# Nanobody design review: methylated-DNA--[protein]-cysteine S-methyltransferase

The target is methylated-DNA--[protein]-cysteine S-methyltransferase.

Target sequence: MNFHEKCYDLLKKIPKGKVTSYKEIANALGTKAYRAVGTAMNKNPNPVEVPCHRVVKTDGSLGGYAYGDIKKIALLKEEGIKVKDGKIVNFEAILHHFS

Starting nanobody (VHH), numbered sequentially along the chain: QVQLQESGGGLVMTGGSLRLSCAVSGRTSSLYEMAWFRQAPGKEREFVSGMFLPADFTYSADSVKDRFTISRDKTKNTVYLQMNSLKPEDTAVYYCAASRKILIYLGYDPEEYDYWGQGTQVTVSS

Co-folded model of the target and the binder:
Amino acid sequence: MNFHEKCYDLLKKIPKGKVTSYKEIANALGTKAYRAVGTAMNKNPNPVEVPCHRVVKTDGSLGGYAYGDIKKIALLKEEGIKVKDGKIVNFEAILHHFS
Amino acid sequence: QVQLQESGGGLVMTGGSLRLSCAVSGRTSSLYEMAWFRQAPGKEREFVSGMFLPADFTYSADSVKDRFTISRDKTKNTVYLQMNSLKPEDTAVYYCAASRKILIYLGYDPEEYDYWGQGTQVTVSS
């Protein structure tokens, strides 16, 4: 599997109602290539099914989304995730770790 | 392919209400965006209301946002436009549109939509 496919396989493990960070993904892949992870998110060929909208920054702030912040927030809210002032509410409680 | 069929148009008095339906058939699971557009005689097709389907996120043109509501029934594969407090300037052919792509912006631009219905006439009389 190429790097992007490895990212997408990890994304599929993130439960509905949880988020992860670019750092968590990079760490699970044994790399510090955070920008490469971000590029993989932006090139996701199966949005929503492969839930790149559940990936946020390490501080719980949303980060980017290929289809804009409005749609990212809408997807997260549909999953029961609260967003306030561009940040995930209760971030530490819903942060998914890949172990 | 996807086919769209509008219904529910007709003649209504100013201040009245109508509910338009858009029956969606074919490969409906591949749609991300749906919207209502309208076209009055001699005018260009204009956006009315839209929905980002994965999140049931809705939005409407400023001119109708307090009067028109887009909704859907997933079990019937049908999208609705509830139109209240109708005015003569709402007279138009109303079109349902759909896209297989997630739109980067909100779906105001008719060129972003791949599938269109035949339209249903709404006439609001004084």
């Amino acid at each position: 599997m190429n790097f992007h496919e490895k990212c997408y396989d990890l994304l599929k493990k993130i439960p509905k109602g949880k988020v992860t960070s670019y750092k968590e993904i990079a760490n699970a892949l044994g790399t510090k290539a955070y920008r490469a992870v971000g590029t993989a998110m932006n090139k996701n060929p199966n949005p929503v099914e492969v839930p790149c909208h559940r990936v946020v920054k390490t501080d719980g702030s949303l980060g980017g989304y290929a289809y804009g912040d409005i749609k990212k927030i809408a997807l997260l809210k549909e999953e029961g995730i609260k967003v306030k002032d561009g940040k995930i509410v209760n971030f530490e409680a819903i942060l998914h770790h890949f172990s | 392919q996807v086919q769209l069929q509008e219904s529910g148009g007709g003649l209504v008095m100013t201040g009245g209400s109508l509910r338009l339906s858009c029956a969606v058939s074919g490969r409906t699971s591949s749609l991300y965006e749906m919207a209502w557009f309208r076209q009055a005689p001699g005018k260009e097709r204009e956006f009315v209301s839209g929905m980002f389907l994965p999140a049931d996120f809705t939005y409407s043109a400023d001119s109708v946002k307090d009067r028109f509501t887009i909704s859907r029934d997933k079990t019937k594969n049908t999208v609705y436009l509830q139109m209240n407090s109708l005015k003569p300037e709402d007279t138009a052919v109303y079109y349902c549109a759909a896209s297989r792509k997630i739109l980067i912006y909100l779906g105001y631009d008719p060129e972003e939509y791949d599938y269109w219905g035949q339209g249903t006439q709404v006439t609001v009389s004084s």

All structures and binding outcomes here are computed predictions, not laboratory measurements.

## 1. F57V

With F57V in place, the binder is predicted to hold the target more loosely than the starting design does. In the binder's CDR2, F57 rests against target helix residues I70 and A74, which the shorter valine only grazes. Binder Y105 also loses its backbone hydrogen bond to target K71. Valine is hydrophobic but probably lacks the reach this patch needs. The starting design remains the baseline.

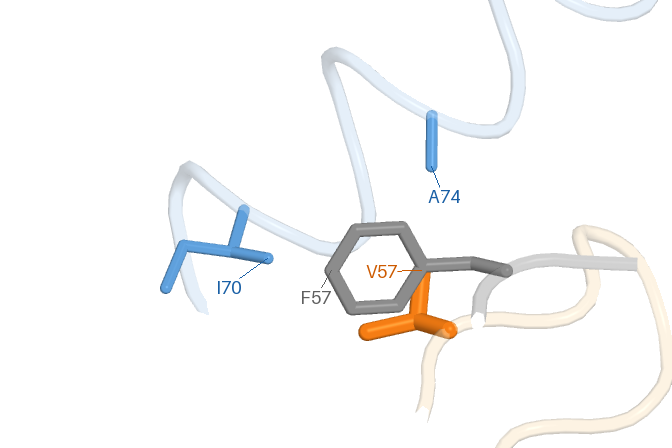
F57V beside target I70 and A74, with the old side chain in gray, the new one in orange and target residues in blue. Each close-up shows one of several predicted models, with close polar atoms joined by dashes; the text follows the consensus of the predictions, so the two can differ.

## 2. F52E

The F52E change seems to hurt predicted binding badly, and the baseline stands. Binder F52, also in CDR2, lies against target K71 and L75, whereas the glutamate variant cannot be placed reliably on the target. A glutamate could in principle pair with lysine, but the result suggests that this site needs nonpolar cover for the leucine and the lysine's hydrocarbon stem.

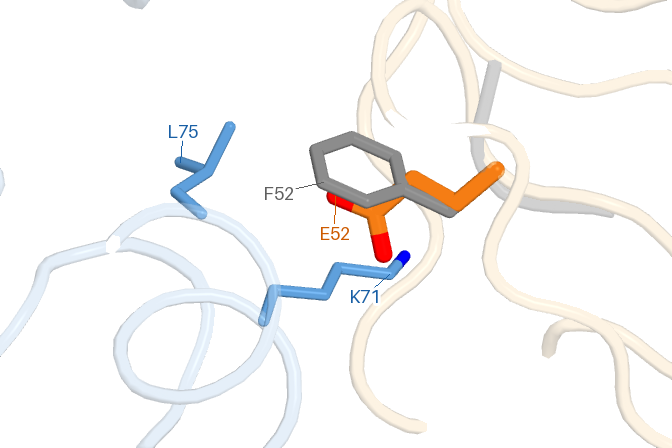
F52E laid onto the earlier design's pose, with target K71 and L75.

## 3. F52I

F52I appears to impair modelled binding severely and is set aside. The baseline's ring contacts target K71 and L75, but isoleucine yields no trustworthy binding arrangement to compare with it. Hydrophobicity alone seems insufficient at this position: a smaller, branched side chain probably cannot replace phenylalanine's broad, flat face.

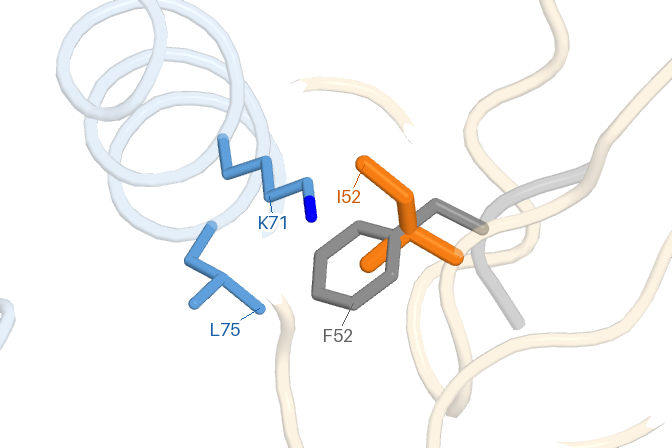
F52I with target K71 and L75.

## 4. A55L

The A55L variant is one to drop, with far weaker binding predicted. In CDR2, the methyl group of binder A55 sits against target A74 and L75. With leucine there, the model finds no dependable pose. The likely explanation is that the loop lies too close to the helix to accommodate a bulky side chain.

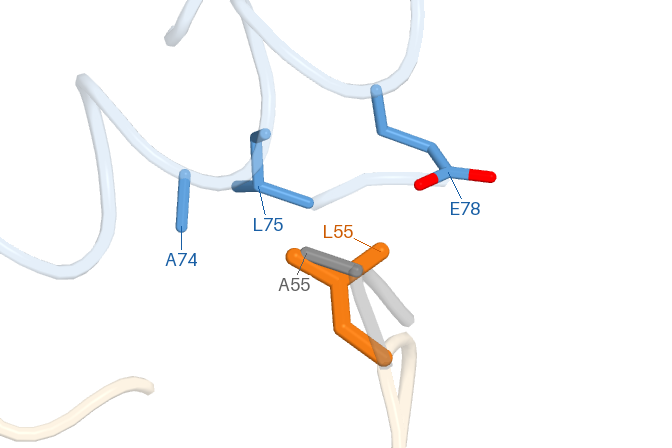
A55L near target A74, L75 and E78.

## 5. L103M

The model says L103M leaves the interface about as strong as before, so the baseline keeps leucine. This CDR3 residue hydrogen-bonds to target K71 through its backbone, and methionine does the same. A contact made by the main chain plausibly explains why exchanging these hydrophobic side chains matters little.

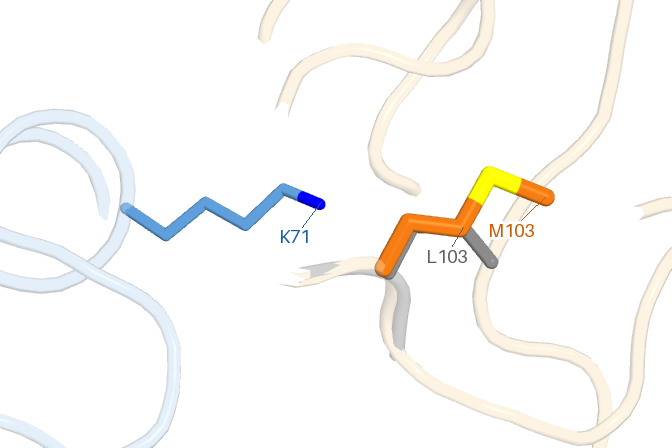
L103M beside target K71.

## 6. E112K

Grafting E112K onto the baseline improves its predicted grip, and the mutation is carried forward. Neither glutamate nor lysine makes a lasting target contact from this CDR3 position. Elsewhere in the loop, binder Y105 gains a backbone-to-backbone hydrogen bond with target Y67. The charge reversal may shift the loop or alter longer-range electrostatics, but the contacts do not establish how it helps.

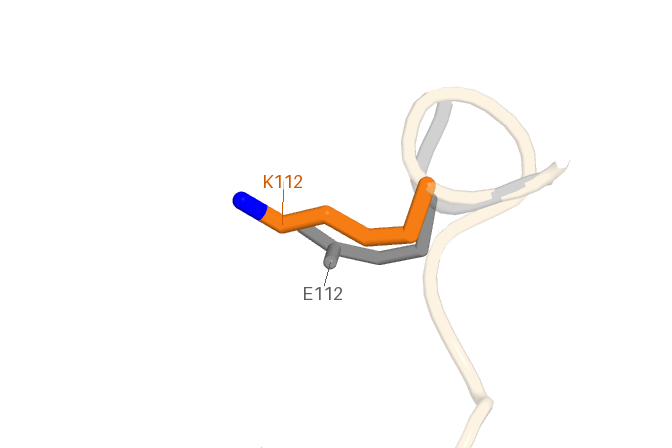
E112K, with no target residue close enough to be drawn.

## 7. A55G

Once A55G is introduced, the binder is expected to bind far more loosely than the E112K baseline, so alanine stays. Its packing against target A74 and L75 gives way to a hydrogen bond from the glycine backbone to target E78.

Other contacts shift too. Binder P54 moves from target V48 to L75, and binder F52 picks up target A74 as binder F57 loses it. Binder Y32 trades its hydrogen bond to the target P47 backbone for contact with target V48. Together with A55L, this suggests that alanine is small enough to fit yet substantial enough to keep CDR2 seated.

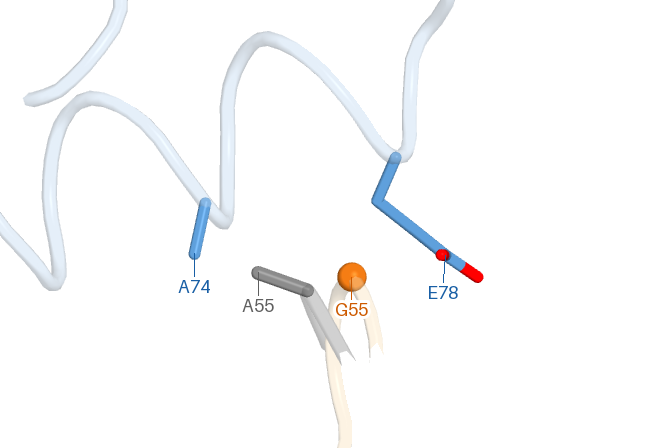
A55G with target A74 and E78, the old binder laid onto the new pose.

## 8. I102Y

The I102Y change seems to do serious harm to predicted binding and is not kept. In the baseline, CDR3 residue I102 nestles against target P47, Y67 and K71. Tyrosine retains the P47 and K71 contacts but loses Y67, and binder Y105 loses its backbone bond to that same target residue. New packing between binder Y32 and target P47 does not compensate. The larger ring may push CDR3 away from the target's Y67 loop.

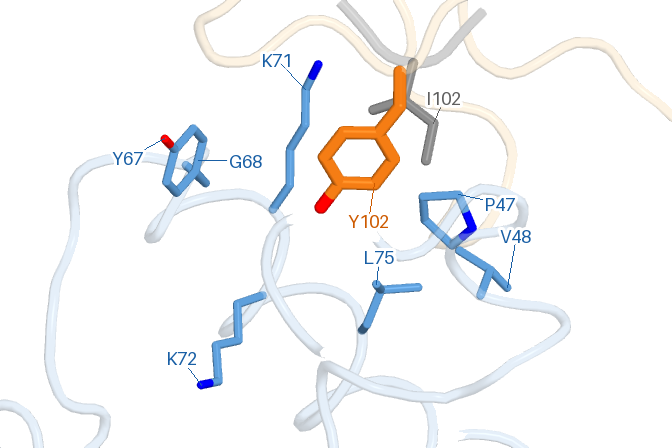
I102Y among target residues including P47, Y67 and K71.

## 9. F57S

F57S appears to weaken computed binding sharply, leaving the baseline unchanged. Where phenylalanine covers target I70 and A74, serine merely brushes A74. Binder Y105 loses its backbone hydrogen bonds to target Y67 and K71, although binder Y32 gains packing against target P47. As with valine, a short side chain probably leaves the helix patch uncovered, and polar serine offers even less hydrophobic surface.

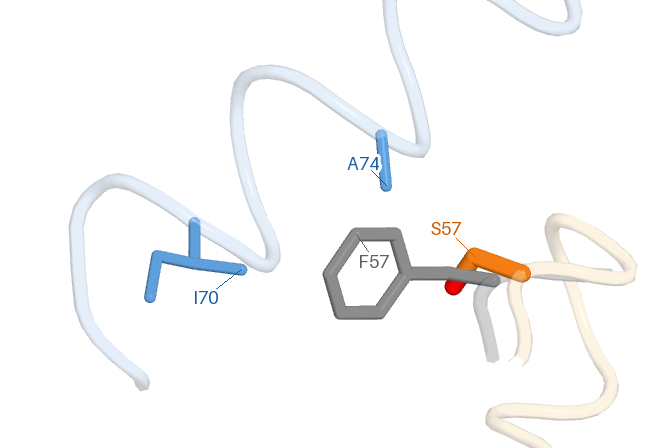
F57S beside target I70 and A74.

## 10. I104K

The I104K variant is a keeper, predicted to bind better, and the baseline becomes I104K/E112K. Isoleucine at this CDR3 position only skims target A66 and Y67. Lysine settles against Y67, while binder I102 gives up its contact with target K71. Lysine's long, flexible chain may reach the tyrosine more easily while leaving its charged tip hydrated.

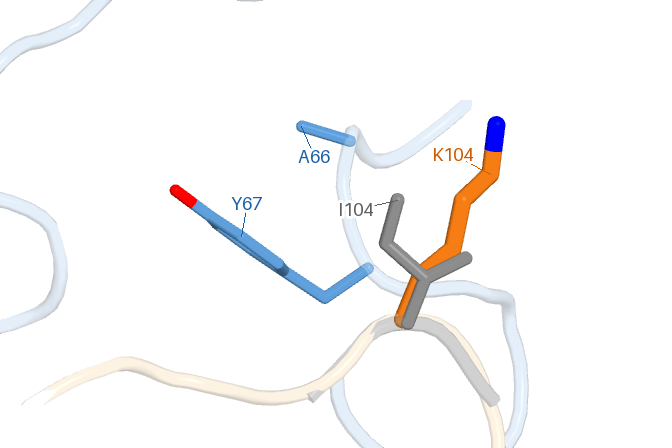
I104K with target A66 and Y67.

## 11. F52I

The model says F52I greatly weakens the interface of the I104K/E112K baseline, and it is again discarded. Phenylalanine lies against target K71 and L75, while the isoleucine variant has no convincing placement. The gains in CDR3 apparently do not relieve the need for this CDR2 ring.

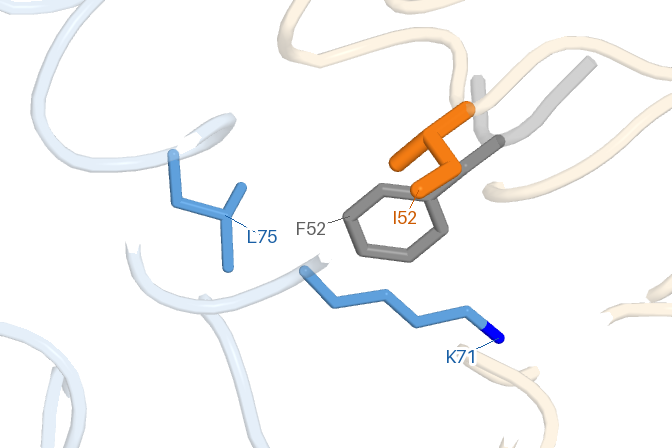
F52I near target K71 and L75.

## 12. A55L

Grafting A55L onto the current baseline greatly loosens its predicted grip, so alanine is retained. Alanine fits against target A74 and L75, and leucine once more leaves the complex uncertain. Crowding remains a reasonable inference, though there are no reliable new contacts to confirm it.

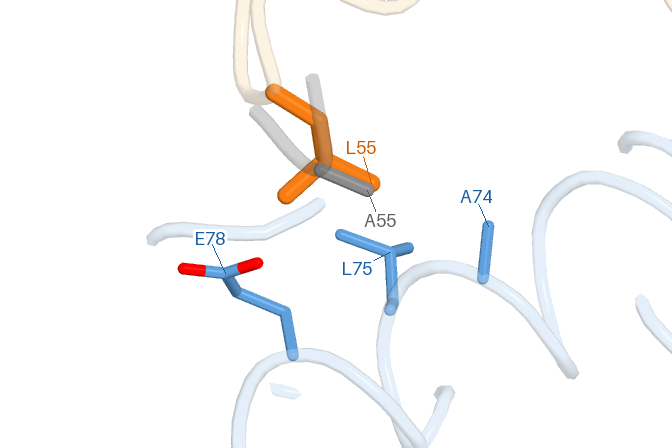
A55L with target A74, L75 and E78.

## 13. Y105N

With Y105N in place, the binder is predicted to bind more tightly, making I104K/Y105N/E112K the baseline. Tyrosine and asparagine make the same hydrogen bonds from this CDR3 backbone, to the main chain of target Y67 and to target K71. The contacts therefore do not explain the gain. The smaller, polar asparagine may simply suit the loop's bound shape better.

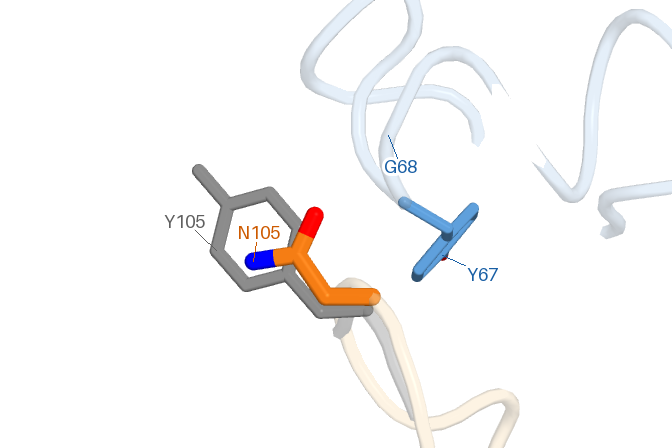
Y105N beside target Y67 and G68.

## 14. L103V

The L103V change seems to do essentially nothing to predicted binding and is not carried forward. Valine preserves the backbone hydrogen bond that leucine makes to target K71. Alongside L103M, this suggests that side-chain shape matters little here, at least among the hydrophobic residues tried.

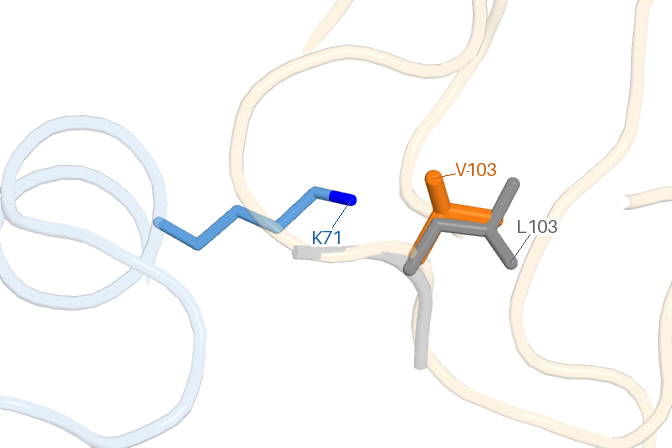
L103V with target K71.

## 15. F52H

F52H appears to impair modelled binding heavily, so the baseline keeps phenylalanine. Histidine still contacts target K71 but no longer meets L75. The close approach of two negative charges, binder D56 and target E78, also disappears, without rescuing the variant. A ring alone seems inadequate, and phenylalanine's larger, nonpolar face probably matters for covering the target leucine.

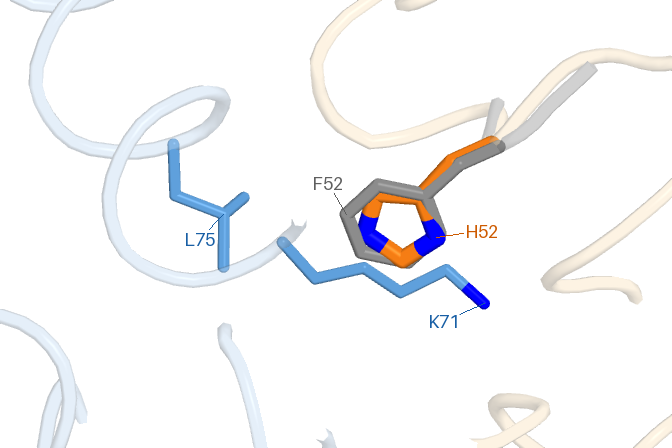
F52H beside target K71 and L75.

## 16. F57M

The F57M variant brings no real gain or loss in predicted binding, and the baseline stays as it is. Methionine keeps phenylalanine's contacts with target I70 and A74 and adds one with K71. Set against valine and serine, this suggests that binder position 57 needs a long hydrophobic side chain, which need not be aromatic.

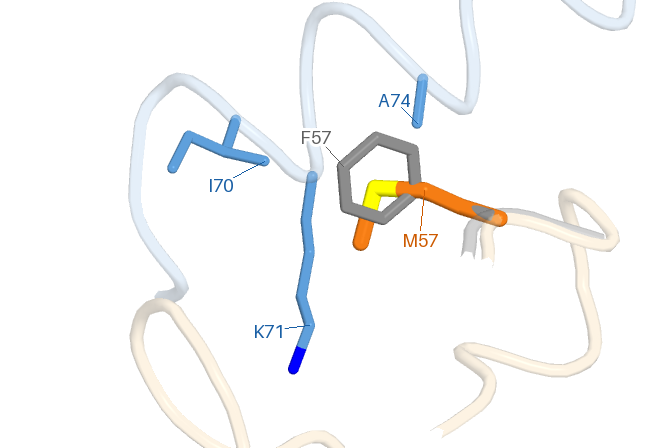
F57M with target I70, K71 and A74.

## Final design

The best design overall is I104K/Y105N/E112K, predicted to bind far better than the starting nanobody through a confidently modelled interface. All three mutations lie in CDR3.

Final sequence: QVQLQESGGGLVMTGGSLRLSCAVSGRTSSLYEMAWFRQAPGKEREFVSGMFLPADFTYSADSVKDRFTISRDKTKNTVYLQMNSLKPEDTAVYYCAASRKILKNLGYDPEKYDYWGQGTQVTVSS

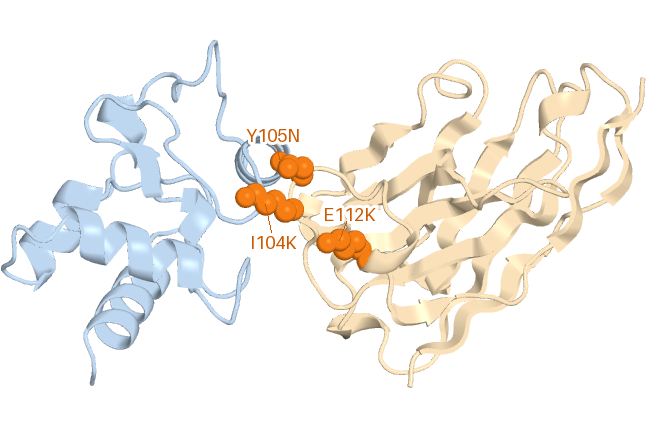
The whole final complex, with the target in pale blue, the binder in pale orange and the I104K/Y105N/E112K side chains as orange spheres.

## What this target wants from a binder

The predictions favor closely fitted, nonpolar CDR2 side chains against the target helix at I70, K71, A74 and L75. Binder position 52 prefers phenylalanine, position 55 prefers alanine, and position 57 needs the reach of phenylalanine or methionine. The final model also has a salt bridge from binder E33 to target K71, binder P54 against target V48, binder L106 against target I70, and a possible repulsion between binder D56 and target E78. None of those binder positions is tested by mutation.

In CDR3, the predictions favor isoleucine at 102, against target P47, Y67 and K71, and lysine at 104, against target Y67. Binder positions 103 and 105 supply backbone hydrogen bonds. The former accepts leucine, methionine or valine, and the latter does better with asparagine than tyrosine. Lysine is favored over glutamate at binder position 112, despite making no steady contact.

The changes to avoid, according to the model, are glutamate, isoleucine or histidine at binder position 52, glycine or leucine at 55, short side chains at 57, and tyrosine at 102.